# Substitutions in a minibinder against a YdeI/OmpD-associated protein

The target is the Bacteroidota protein annotated "Bacteriocin-protection, YdeI or OmpD-Associated."

Target sequence: MEGYFKDKQIVRQLEKSKGGYFFLIINSETVEQLTRKKQTRLICRLDGKISFQCGLNHYGDGNFFIIISSKNMKAINKNDGDLIYFEISEDPNPLGAEIPETVQILLEQDAVLKEKFDLLTDGKKRSILFQVNKIKDIDKQVIKTIGLINNPNMGRPKKL

Starting binder sequence: GEAAARAFVNGVDEDAPFDDALQRRFQRVIYGLARLAQESPAARRAARELLNRALASLTRMKRKTGSEKAKRQIYIVKKLIIFVLTRILRQ

Predicted structure:
């Protein structure tokens, strides 16, 4: 029901200087129909065989692309230049499986923290949860969660 | 005191059933640790350490129990510990 699109496309591989990823173009018109536009997290299904979670990346011409891992390309026995049928739908639970209990509790207990977290992009939310989940000591998880939500750009890579 | 709280936290029988009495004992210790944390920086560090150990014990007990009531009671205590930790860490 929600933002669902299916199409077919000749898969291409990015230049090695740009990461060498396999990718599928998603045109800007399709992205504009999605609930969160370019920020929408997606589930992509390839050739009716495999599914994976993904996001949208700027292609540089106003359109977007999704990345297909080499593992997934191998799983459907496809290469650069092959035709792939794909389906994309909005991911109904882009963060749920990865939320540590400490973060859940903090957000339940602190409405201001919750509001700040909810205003973050899905990519920033995912990055925060990933970093917190690597920490063993719960008191340090609390510190990291609060710190990252209040200063979400901390530790971002410098531009060239 | 700190000694009583430490004895409780370190001596928890993690294989014992988690019941109403154990929940109340945890809650009393946690409130005591919250007060202890206000006395000095050393007391705050000790309270933080003991709260962290209590959380670890509660996590292990939650995994071991088949009782849904016990799981809910453990979660209530974990919420109290996280609440106290956020107050301690602001200081």
């Amino acid at each position: 029901m929600e933002g669902y699109f299916k199409d077919k496309q000749i898969v291409r591989q990015l230049e090695k200087s740009k990461g060498g990823y396999f990718f599928l173009i998603i045109n800007s018109e399709t992205v504009e129909q999605l609930t969160r536009k370019k920020q929408t997290r997606l589930i992509c299904r390839l050739d009716g065989k495999i599914s994976f979670q993904c996001g949208l990346n700027h292609y540089g011409d106003g359109n977007f692309f999704i990345i297909i891992s080499s593992k997934n390309m191998k799983a459907i026995n496809k290469n650069d230049g092959d035709l792939i049928y794909f389906e994309i739908s909005e991911d109904p639970n882009p963060l749920g499986a990865e939320i540590p209990e400490t973060v859940q509790i903090l957000l339940e207990q602190d409405a201001v923290l919750k509001e700040k977290f909810d205003l973050l992009t899905d990519g920033k939310k995912r990055s925060i949860l990933f970093q917190v989940n690597k920490i063993k000591d719960i008191d340090k998880q609390v510190i990291k969660t609060i710190g990252l939500i209040n200063n979400p750009n901390m530790g971002r890579p410098k531009k060239l | 005191g700190e000694a009583a709280a430490r004895a409780f936290v370190n001596g928890v029988d993690e294989d014992a059933p988690f019941d109403d009495a154990l929940q109340r004992r945890f809650q009393r210790v946690i409130y005591g640790l919250a007060r202890l944390a206000q006395e000095s920086p050393a007391a705050r560090r000790a309270a933080r350490e003991l709260l962290n150990r209590a959380l670890a014990s509660l996590t292990r007990m939650k995994r071991k129990t088949g009782s849904e009531k016990a799981k809910r009671q453990i979660y209530i205590v974990k919420k109290l510990i996280i609440f106290v930790l956020t107050r301690i860490l602001r200081q």

Every structure and effect described here is computed rather than measured.

## R90Y

With R90Y, the binder is predicted to hold the target more firmly. In the binder's helix 4, R90 forms a salt bridge with the target's D110, whereas tyrosine lies against the target's I146. Covering this nonpolar side chain is probably worth more than the charge pair. The candidate becomes the parent sequence.

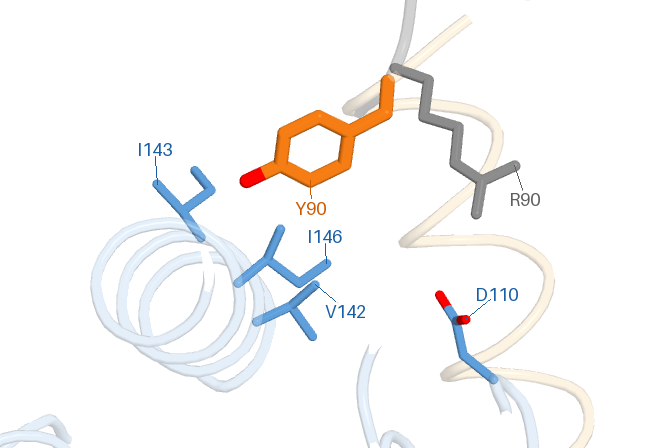
R90Y, with the old side chain gray, the new one orange, and target residues D110, V142, I143 and I146 blue. Only one of the repeated predictions is pictured each time, with dashes for its possible hydrogen bonds; a bond that most other predictions lack is treated as absent in the text.

## L89V

With L89V, the modelled binder appears to bind less tightly. L89, also in helix 4, rests against the target's V142 and I143. The shorter valine keeps only I143, suggesting that reach matters, even though the binder's I82 picks up V142. The parent sequence keeps leucine.

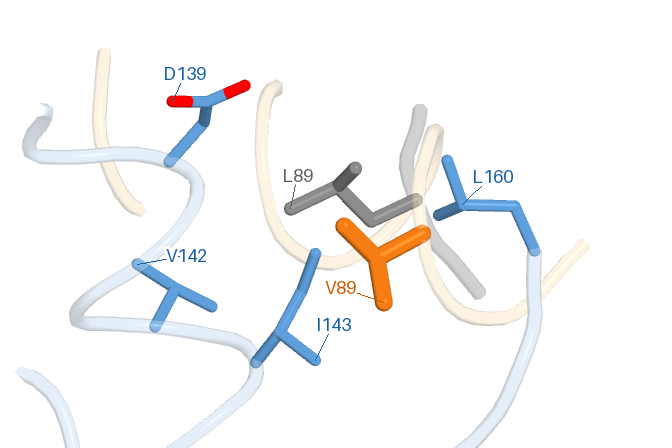
L89V with target residues D139, V142, I143 and L160.

## K79L

After K79L, affinity is expected to fall sharply. K79 in helix 4 lies against the target's I105 and makes a backbone hydrogen bond to its Q109. The candidate has no reliably predicted placement, so contacts cannot explain the loss. Lysine stays.

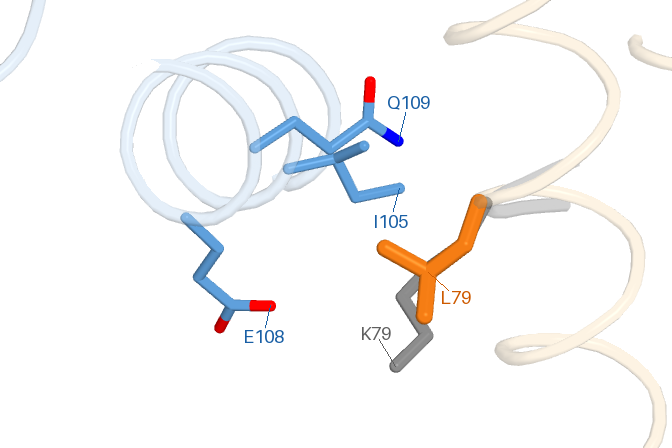
K79L with target residues I105, E108 and Q109.

## L89N

For L89N, the prediction is much weaker binding than the parent sequence shows. Asparagine puts a short, polar amide where leucine meets the target's nonpolar V142 and I143. That mismatch is a plausible cause, although the bound arrangement is uncertain. The substitution is dropped.

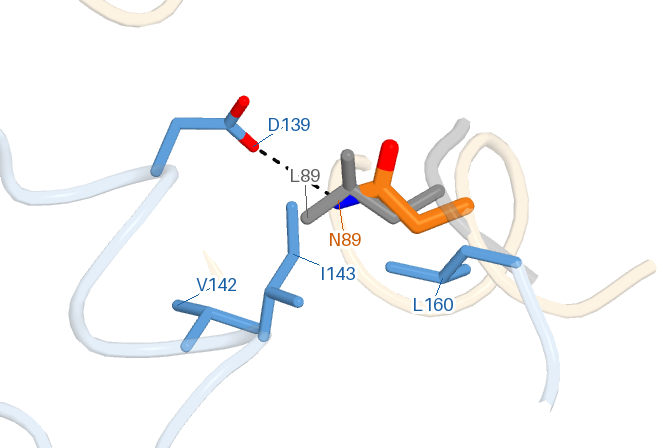
L89N with target residues D139, V142, I143 and L160.

## L89Q

Modelling suggests that the binder loses much of its affinity with L89Q. Glutamine is longer than asparagine, yet again no dependable complex emerges. Added length apparently cannot make an amide suit the target's V142 and I143, and L89 remains.

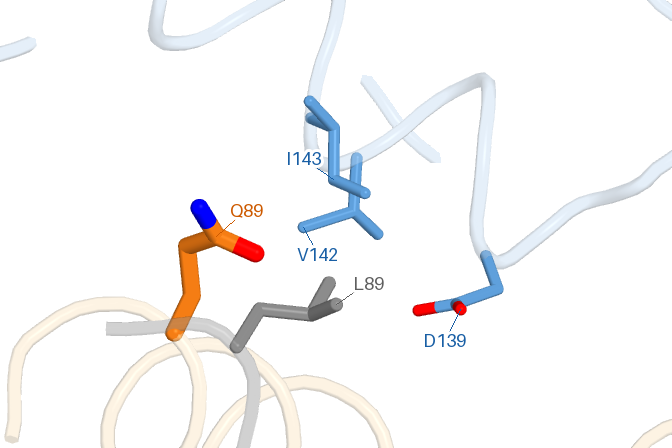
L89Q with target residues D139, V142 and I143.

## Y90S

Y90S appears to compromise predicted binding. Tyrosine leans on the target's I146, while the small, polar serine makes no lasting contact. This supports the idea that the ring itself contributes, and the parent sequence is unchanged.

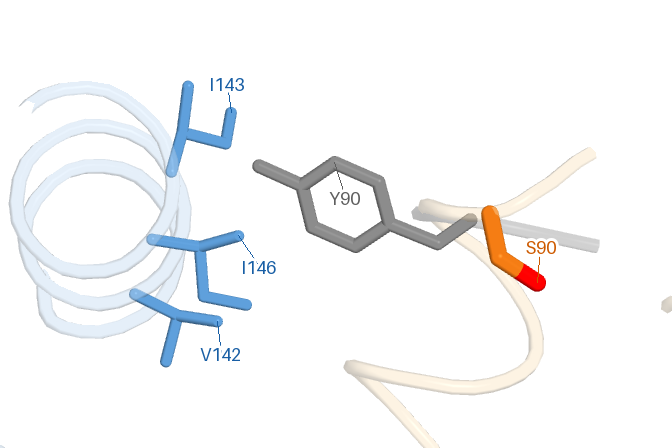
Y90S with target residues V142, I143 and I146.

## L89M

With L89M, the binder is predicted to hold the target less firmly. Methionine preserves the contacts with the target's V142 and I143 and adds D139, but the binder's N52 loses its hydrogen bond to the backbone of the target's I138. The longer, more flexible chain may disturb the neighbouring fit. Leucine is retained.

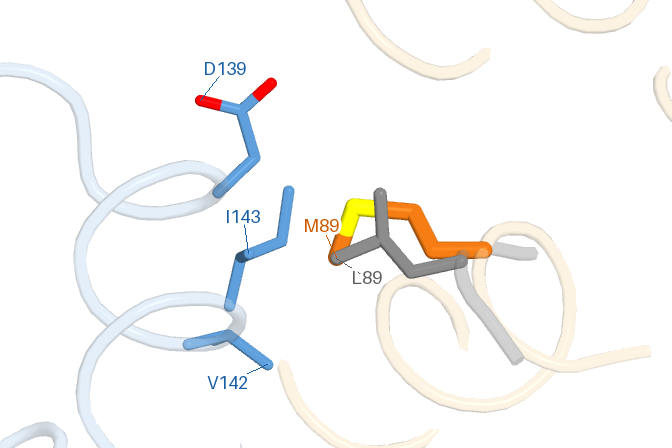
L89M with target residues D139, V142 and I143.

## Q23F

With Q23F, the modelled binder appears to bind about as tightly as before. Position 23 lies in helix 2, where neither glutamine nor phenylalanine consistently touches the target, which probably explains the indifference. The substitution is not carried forward.

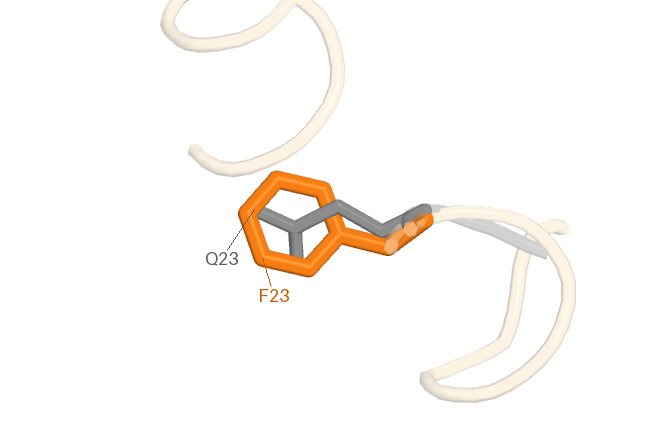
Q23F, with no target residue near enough to be drawn.

## Y90F

After Y90F, affinity is expected to increase. Phenylalanine keeps tyrosine's contact with the target's I146 and also meets I143. Without the hydroxyl, the ring may settle more easily onto this nonpolar surface. The candidate becomes the parent sequence.

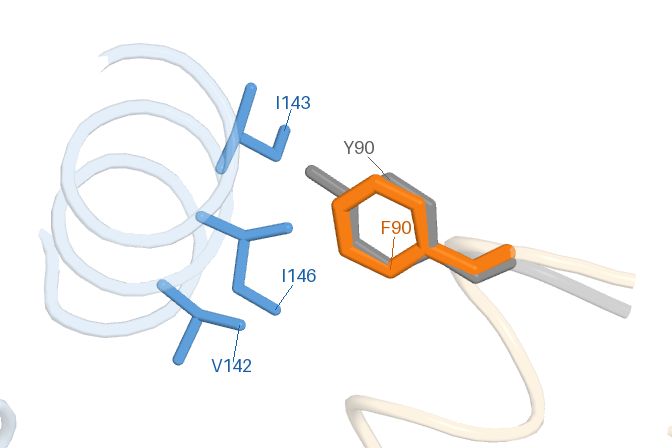
Y90F with target residues V142, I143 and I146.

## L89F

For L89F, computed binding is weaker than that of the parent sequence. There, leucine touches the target's D139, V142 and I143, but phenylalanine maintains no stable contact. The rigid ring is probably the wrong shape for this site despite being hydrophobic, and it is rejected.

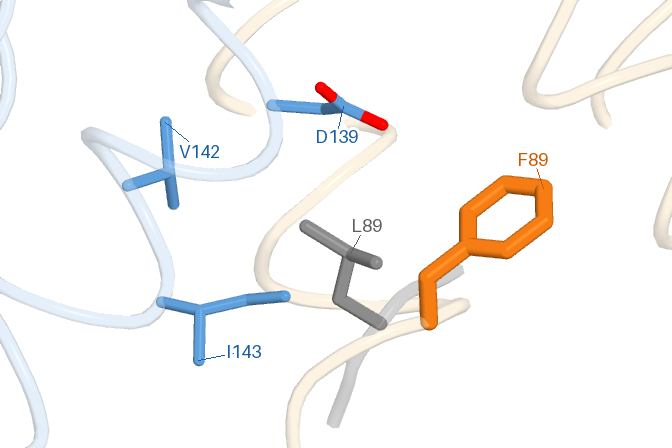
L89F with target residues D139, V142 and I143.

## F83T

Modelling suggests that the binder loses affinity with F83T. F83 in helix 4 only grazes the target's Q109. Threonine forms a hydrogen bond to that residue, but the binder's I82 loses contact with the target's T102. The new bond may not repay the disturbed packing, and F83 stays.

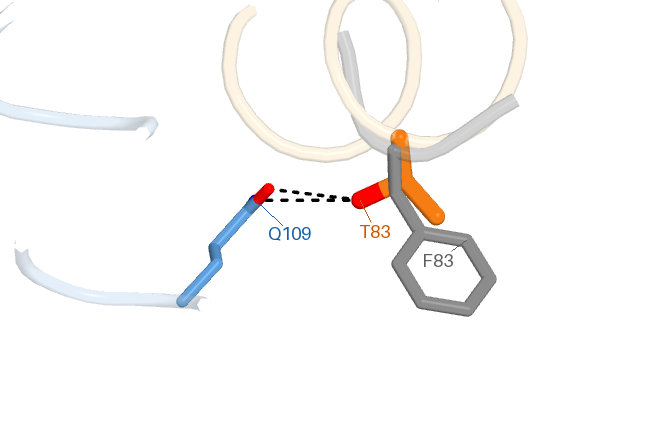
F83T with target residue Q109.

## R48I

R48I appears to compromise predicted binding severely. R48 in helix 3 lies against the target's D139 and forms a salt bridge with it. Isoleucine cannot pair with that charge, which this parent sequence may depend on, though the candidate's placement is too uncertain to confirm it. Arginine is kept.

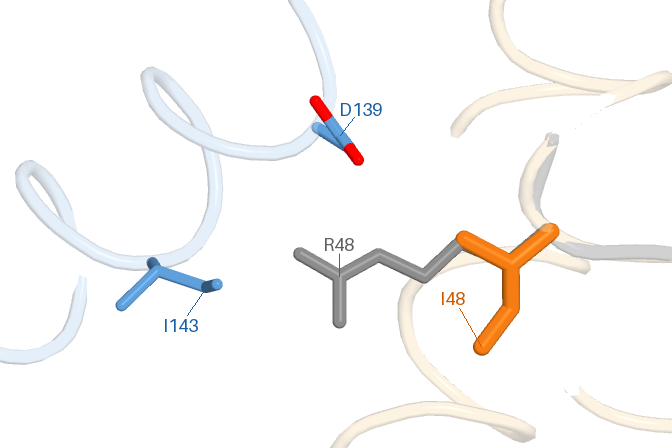
R48I laid onto the parent sequence's pose, with target residues D139 and I143.

## K79I

With K79I, the binder is predicted to hold the target far less firmly. As with leucine, no trustworthy bound arrangement is found. Lysine's flexibility or charge may matter beside the target's I105 and Q109, but its contacts do not settle the question. K79 remains.

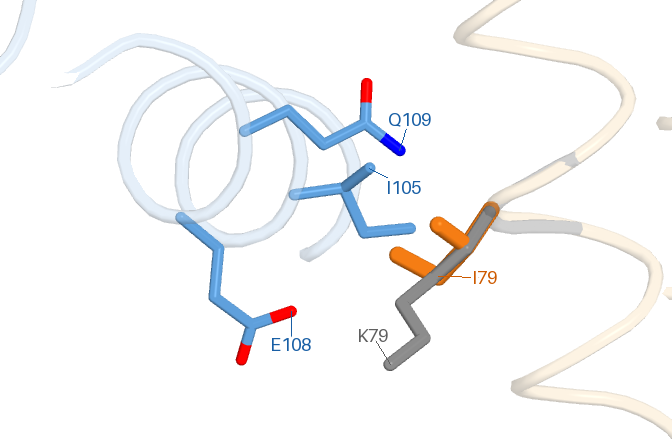
K79I laid onto the parent sequence's pose, with target residues I105, E108 and Q109.

## K78H

With K78H, the modelled binder appears to bind less tightly. K78 in helix 4 touches the target's E101 and forms a salt bridge with it. Histidine, mostly uncharged at neutral pH, touches E101 and I105 without the bridge. The binder's I82 and L85 gain contacts with the target's V142 and I138, respectively, but the lost charge pair seems to outweigh them. Lysine stays.

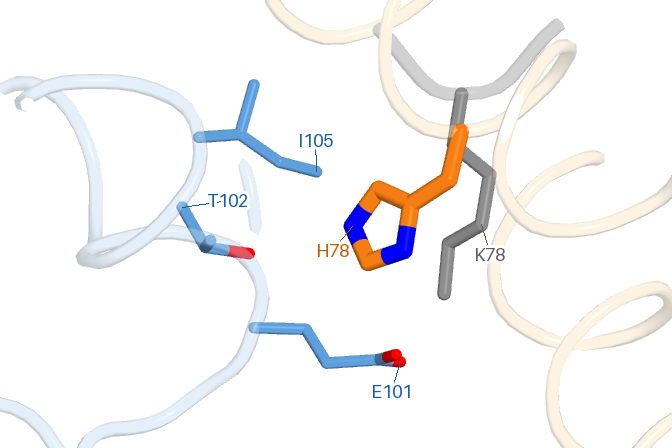
K78H with target residues E101, T102 and I105.

## N52Y

After N52Y, affinity is expected to drop steeply. N52 in helix 3 hydrogen-bonds to the target's backbone at I138 and D139, and also bonds to and rests against the D139 side chain. Bulky tyrosine probably cannot reproduce this compact network, although the candidate cannot be positioned reliably. N52 is retained.

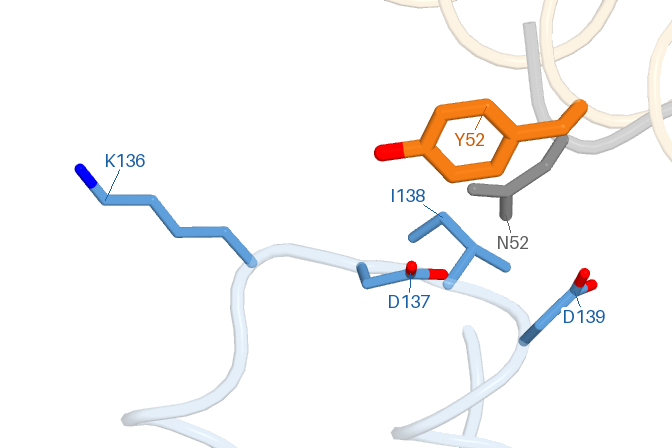
N52Y with target residues K136, D137, I138 and D139.

## L55W

For L55W, the prediction is much stronger binding than the parent sequence shows. L55 in helix 3 reaches only the target's I138, whereas tryptophan spans E101, T102, I105 and I138. Its broad ring probably helps by bridging these separate helical stretches of the target.

Other binder residues adjust. N52 shifts its packing from the target's D139 to D137, Y75 trades contact with the target's E101 for a hydrogen bond to Q104, and L85 gains the target's I138. The candidate becomes the parent sequence.

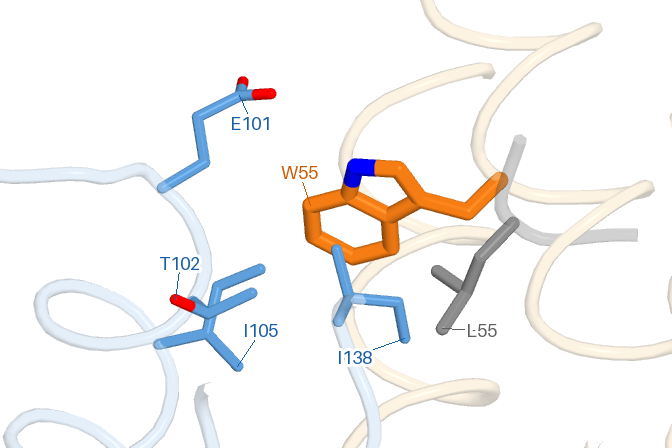
L55W with target residues E101, T102, I105 and I138.

## R48V

Modelling suggests that the binder roughly retains its affinity with R48V. Valine touches the target's D139 in place of the salt bridge, and the binder's N52 loses its bond to that residue's backbone. The contrast with R48I may mean that W55 makes the bridge dispensable, but both the substituted residue and the background differ, so the cause is not isolated. The parent sequence keeps R48.

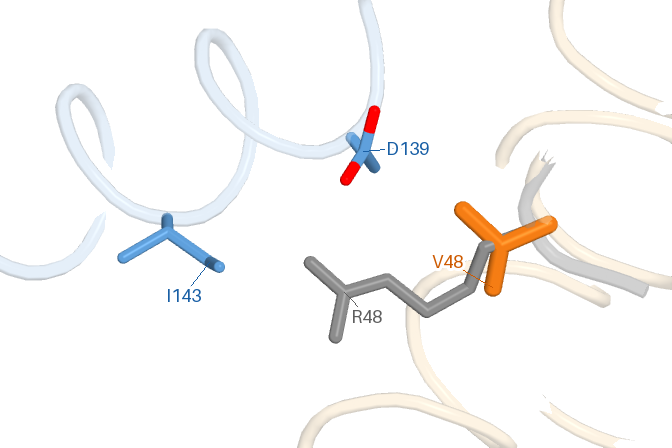
R48V with target residues D139 and I143.

## L89R

L89R appears to compromise predicted binding. Arginine keeps the target's I143 but exchanges V142 for I146, while the binder's F90 loses its contacts with I143 and I146. The long, charged chain seems to displace its neighbour from the nonpolar surface. Leucine stays.

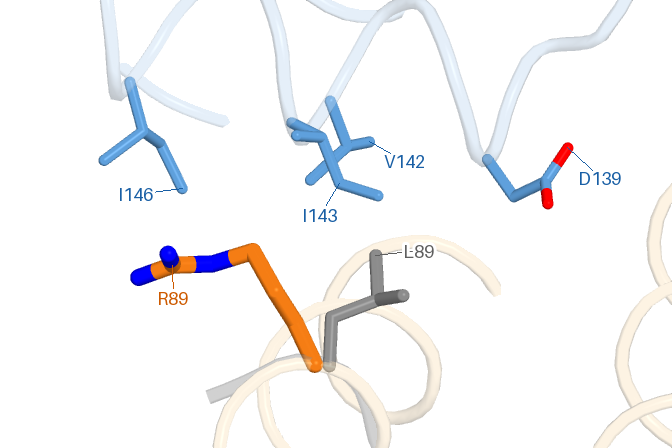
L89R with target residues D139, V142, I143 and I146.

## The resulting design

The best design carries L55W and R90F, the latter by way of tyrosine, and is predicted to bind far better than the starting sequence, with a confidently modelled interface.

Final binder sequence: GEAAARAFVNGVDEDAPFDDALQRRFQRVIYGLARLAQESPAARRAARELLNRAWASLTRMKRKTGSEKAKRQIYIVKKLIIFVLTRILFQ

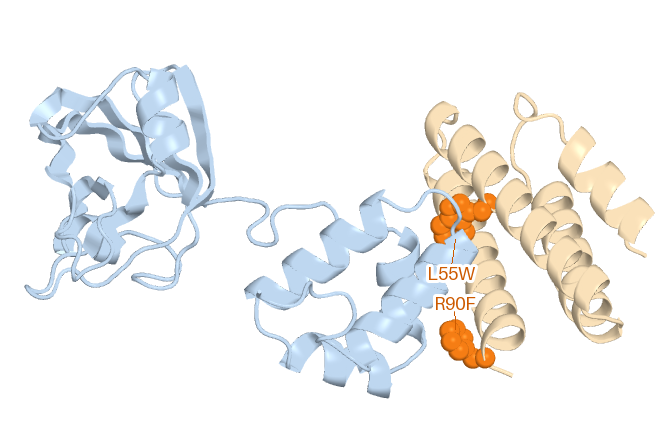
The final complex, with the target pale blue, the binder pale orange, and side chains that differ from the start as orange spheres.

## What this target wants from a binder

The predictions favor a well-fitted hydrophobic face on binder helices 3 and 4. Tryptophan at 55 spans the target's helical stretches, and phenylalanine at 90 covers the target's I143 and I146. Position 89 prefers leucine against the target's V142 and I143: the smaller, longer, aromatic and charged replacements all fare worse, and the amides worst. The binder's Y75, I82 and L85 complete this face, though none is varied here.

Around it, the predictions favor specific polar residues: asparagine at 52 for the target's backbone at I138 and D139, lysine at 78 for the target's E101, and lysine at 79 beside the target's I105 and Q109. The binder's K62, untested, also pairs with E101. Its R48 pairs with the target's D139, although valine is tolerated there when W55 is present.

The predictions argue against tyrosine at 52, branched aliphatic residues at 79, histidine at 78, and small polar residues at 83 or 90. Isoleucine at 48 is also costly, at least with leucine at 55. Added contacts alone are a poor guide, since several candidates gain them, give up an existing interaction and lose predicted affinity.